The target is an HK97 gp10 family phage protein.

Target sequence: MAKIKIGRLADEITSQLRKYSQVIADDVEQIMDDVTKEAVGRLKSKIQEVGLVQTGDYMRGWTRKRVPNGWVIHNKTEYRLAHLLEYGHATVDGGRVPGTPHIRPIEDWLEKEFEDRVEKAIKQ

Starting nanobody, numbered sequentially along its chain: EVQLVESGGGVVQPGGSLRLSCAASGFTISDYDMYWYRQAAGIERELIASISPDGGTEYVKSVKGRFTISRDNSENTMYLQMNSLRAEDTGLYYCAKDKYPAGGGIILQLKPEFYWGQGTLVTVSS

All structures and binding effects here come from computation, not experiment.

## Step 1

What does D33Y+I106E do to the starting nanobody, the first reference?

Prediction: Computed binding drops sharply. In the reference, CDR1's D33 forms a salt bridge with target K5, while CDR3's I106 nestles among target I73, I103, I106 and E107. The variant cannot be placed reliably, but breaking a charge pair and burying a carboxylate are both plausible costs.

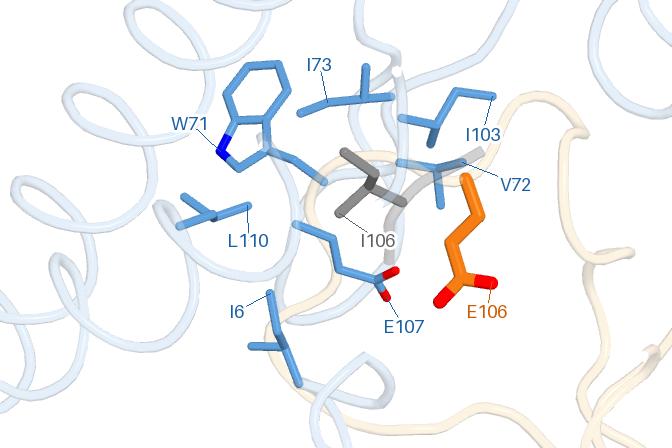
I106E overlaid on the reference pose near target I73 and I103, with the old side chain gray, the new orange and target residues blue. Only one of the repeated predictions is pictured each time, with dashes for its possible hydrogen bonds; the text counts only contacts that most of the models share.

## Step 2

How does D98G+G103R in CDR3 fare?

Prediction: The pair is predicted to be neutral, and the reference stays. Position 98 makes no lasting contact either way. G103 grazed target H83 and Y87, whereas R103 rests against target Y79. The binder shifts, gaining contacts with target P68 and K65 but losing others with R80, V67 and V72, perhaps an even trade.

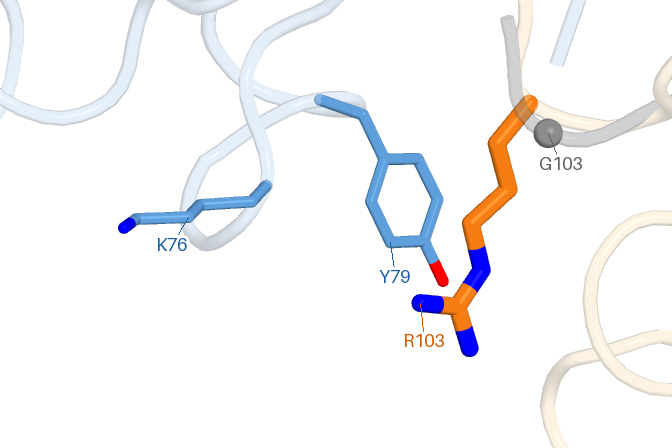
G103R near target K76 and Y79, with the reference overlaid on the new pose.

## Step 3

What follows from Y35F+I106T?

Prediction: Predicted binding is greatly reduced, and no dependable pose emerges. CDR1's Y35 only brushed target K5, whereas binder I106 sat in a hydrophobic patch. Smaller, more polar threonine may fill that patch poorly, though the two effects cannot be separated.

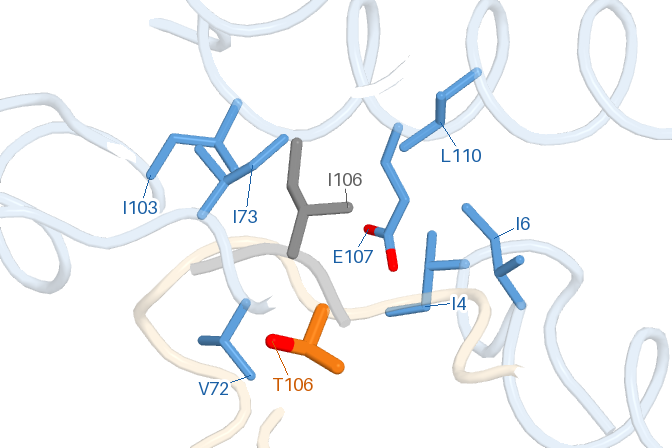
I106T overlaid on the reference pose near target I73, I103 and E107.

## Step 4

What happens with A102S+L108F+L110R in CDR3?

Prediction: The trio is predicted to strengthen binding and becomes the reference. F108 keeps leucine's contacts with target M32, T36 and F114, loses I6, and adds L9, V35 and L110, suggesting room for a larger hydrophobic group. Binder R110 gives up target V28 and T14 but still lies against M32, and adds a salt bridge to E29 and another hydrogen bond to N69. Binder S102 has no steady partner. The pose also shifts, and no single mutation can be credited.

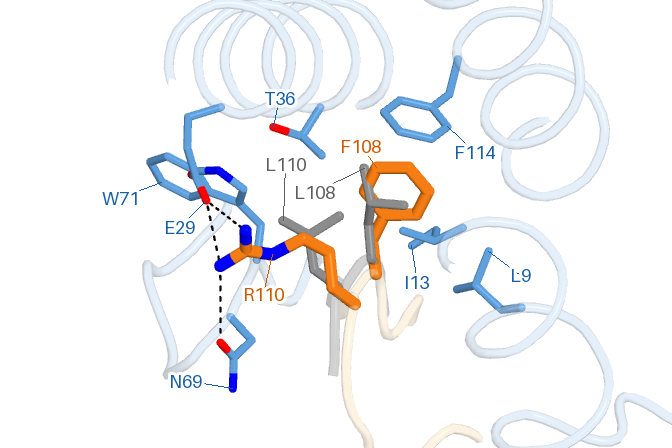
L108F+L110R with target E29, T36, N69 and F114.

## Step 5

Does D31I+G56S change binding?

Prediction: Computed binding goes up, and both mutations are kept. In CDR1, D31 was only skimming target Y79, while I31 leans on target H83. CDR2's position 56 has no stable contact before or after, so nonpolar packing against the histidine ring is the likelier, unproven, explanation.

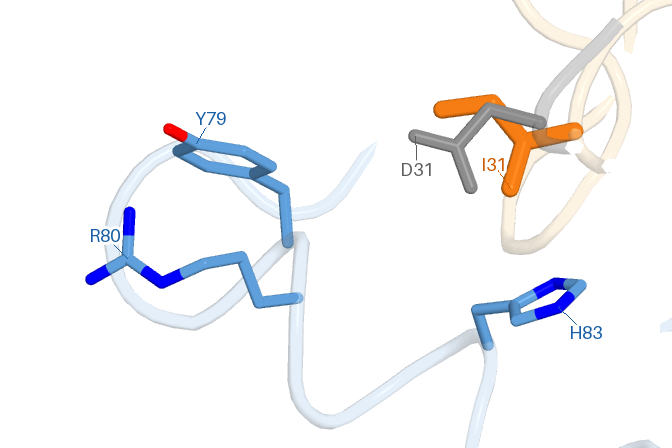
D31I beside target Y79, R80 and H83.

## Step 6

How does I31N+Q109W+R110T compare with the reference?

Prediction: It comes out far behind in the prediction, without a trustworthy pose. Binder Q109 lay against target V67 and N69 and hydrogen-bonded to the P68 backbone, an arrangement bulky tryptophan may disrupt. Threonine cannot reproduce the salt bridge to target E29, and asparagine may pack less well on target H83.

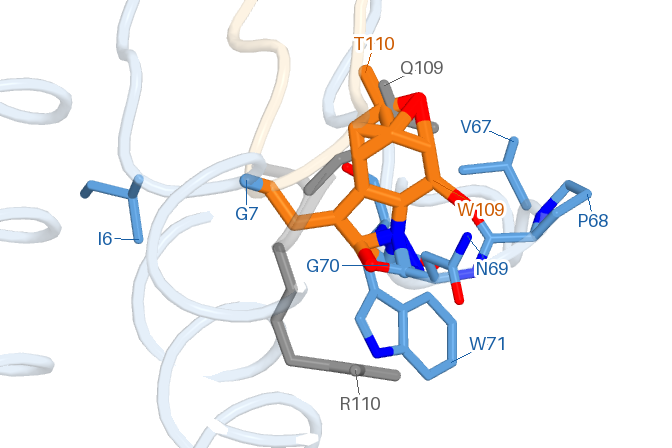
Q109W+R110T near target V67, P68 and N69.

## Step 7

What is the effect of R110A+F114M?

Prediction: The pair is predicted to be strongly deleterious. Binder A110 retains the backbone hydrogen bond to target N69 but loses the E29 salt bridge and the packing against M32 and N69. Binder position 114 has no regular target contact in either form, which points to the missing arginine side chain.

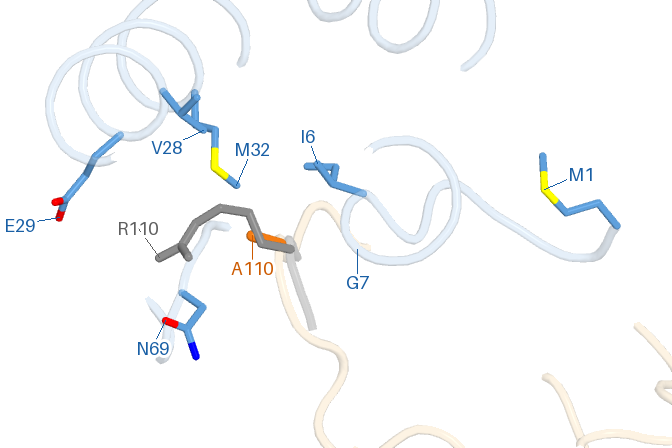
R110A near target E29, M32 and N69.

## Step 8

Where does S52E+P112F lead?

Prediction: Computed binding goes down. CDR2's S52 scarcely reached target K5, whereas E52 forms salt bridges with K5 and R104. Binder F112 meets target G7, where proline had no steady contact. Binder I31 loses target H83, but the contacts do not clearly explain the decline.

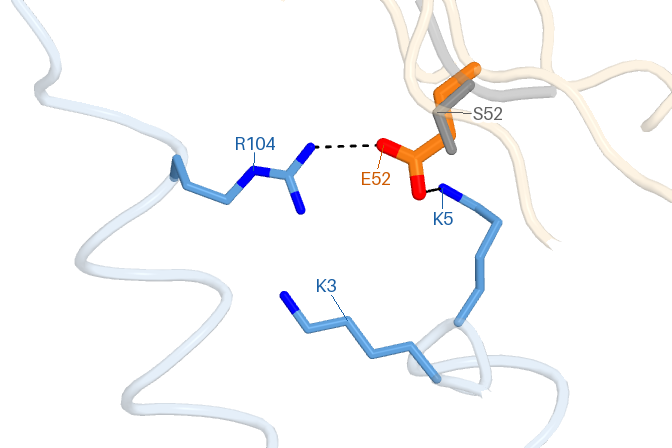
S52E with target K3, K5 and R104.

## Step 9

What about I31A+E113V?

Prediction: These mutations are predicted to weaken binding greatly. Binder A31 loses the packing on target H83 and merely brushes Y79. In CDR3, V113 lacks glutamate's contact with target P68. Both shorter side chains may fail to reach their partners.

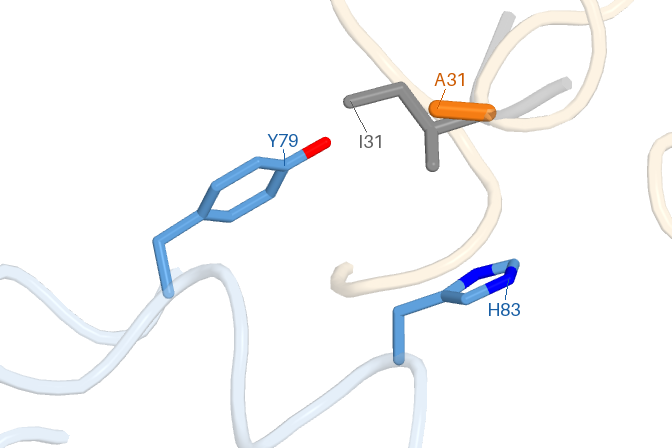
I31A near target Y79 and H83.

## Step 10

How does the binder respond to P53L+I106R?

Prediction: Predicted binding falls steeply, leaving the pose uncertain. CDR2's P53 made only glancing contact with target H83. Binder R106 would bring a long, charged side chain among the target's isoleucines, a likely mismatch despite nearby target E107, although losing the proline could also matter.

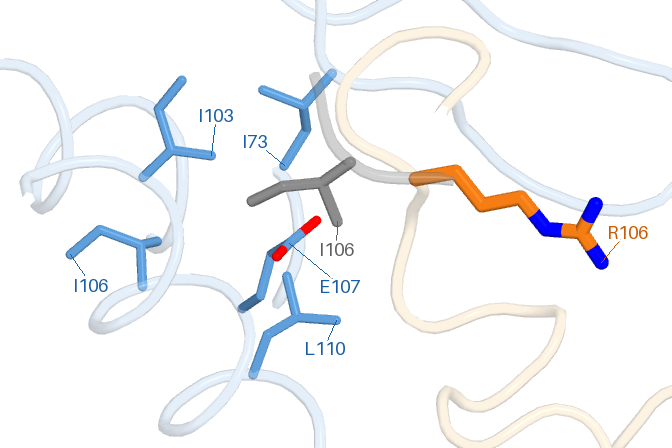
I106R with target I73, I103, I106 and E107.

## Step 11

What comes of S52F+G104D?

Prediction: Predicted binding is improved, making this the reference. Binder F52 packs against target K3, replacing serine's faint contact with K5; an aromatic ring can suit lysine's hydrocarbon stem. CDR3's D104, like the glycine before it, only grazes target W62, A82, H83 and I103. The pose shifts, and either mutation may contribute.

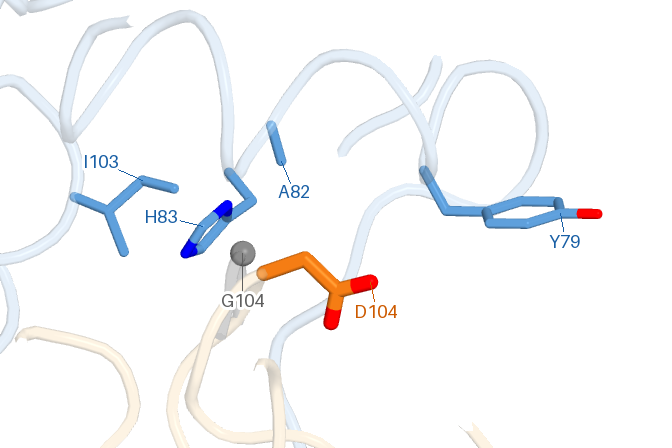
G104D near target Y79, A82, H83 and I103.

## Step 12

Does I106L+I107L make a difference?

Prediction: Computed binding is much lower, with no reliable placement. Binder I107 hardly touched target W71, while binder I106 both packed against target I73 and hydrogen-bonded to its backbone. Leucine is similarly hydrophobic, so shape may matter: isoleucine's beta branching favors the extended backbone such pairing uses.

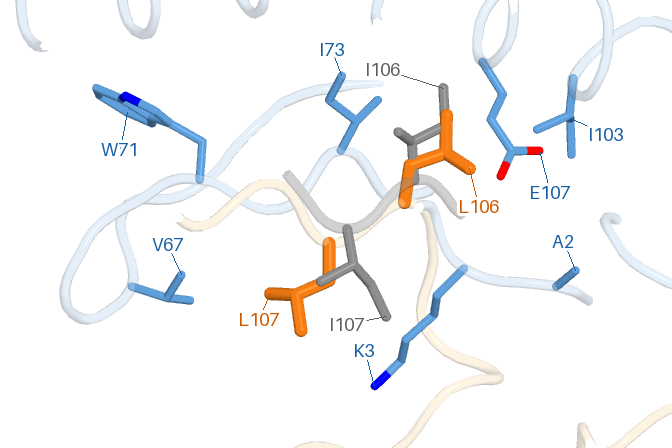
I106L+I107L near target W71, I73 and I103.

## Step 13

How does G105T+K111S in CDR3 turn out?

Prediction: It comes out behind in the prediction. Binder T105 keeps glycine's backbone hydrogen bond to target R104 and adds packing on V72 and H74. Binder S111 exchanges lysine's packing on target N69 for a hydrogen bond. These contacts leave the loss unexplained.

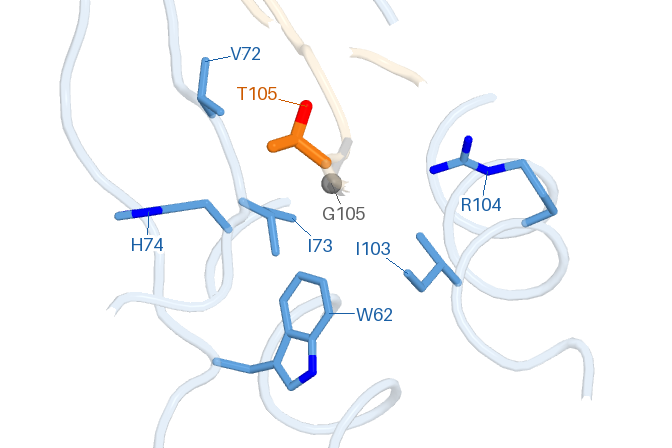
G105T beside target V72, H74 and R104.

## Step 14

What results from I106F+R110H?

Prediction: The pair is predicted to weaken binding severely, and no pose is convincing. Phenylalanine may be the wrong shape for the patch around target I73 and I103. Histidine, shorter than arginine and mostly uncharged, is unlikely to preserve the salt bridge to target E29.

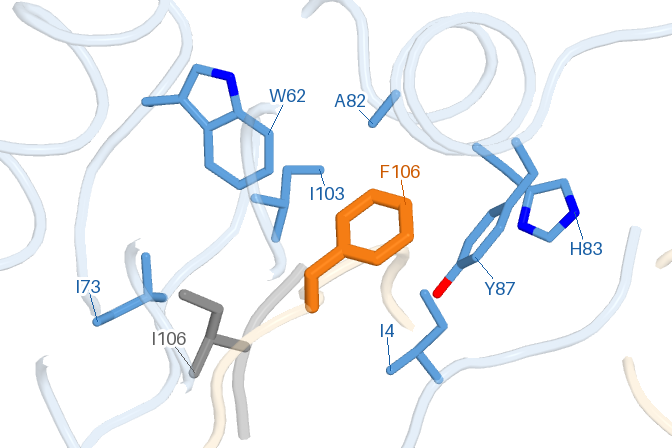
I106F near target W62, I73, H83 and I103.

## Step 15

What does F52G+F108L+R110L do?

Prediction: Predicted binding is reduced. Binder G52 loses target K3, and binder L108 loses target V35. Binder L110 packs against target V28, M32 and F114 but cannot pair with E29. The backbone hydrogen bonds at 108 and 110 survive, suggesting that the cost lies in the side chains.

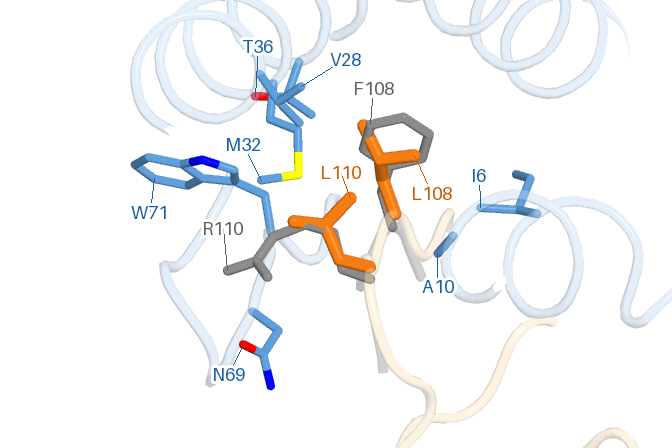
F108L+R110L with target V28, M32, T36 and N69.

## What does this target want?

The best design is the reference from step 11, carrying D31I+S52F+G56S+A102S+G104D+L108F+L110R. Its interface is confidently modelled, and its predicted binding is far stronger than the starting nanobody's.

Final sequence: EVQLVESGGGVVQPGGSLRLSCAASGFTISIYDMYWYRQAAGIERELIASIFPDGSTEYVKSVKGRFTISRDNSENTMYLQMNSLRAEDTGLYYCAKDKYPSGDGIIFQRKPEFYWGQGTLVTVSS

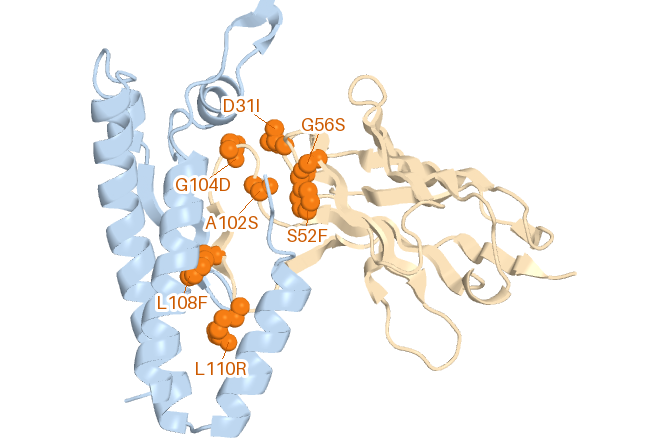
The final complex, with the target pale blue, the binder pale orange and mutated side chains as orange spheres.

The predictions favor a CDR3 whose backbone at 106, 108 and 110 pairs with target I73, W71 and N69. The preferred side chains are isoleucine at 106 for the patch around target I103, phenylalanine at 108 for the hydrophobic surface around target M32 and V35, and arginine at 110 to reach target E29. Binder Q109 and E113 hold the loop at target P68, while nonpolar I31 and F52 add packing on target H83 and K3.

The predictions argue against replacing binder I106, even conservatively, against shortening R110 or I31, and against assuming that extra salt bridges help. Because every step combined mutations, these preferences for individual positions remain inferences.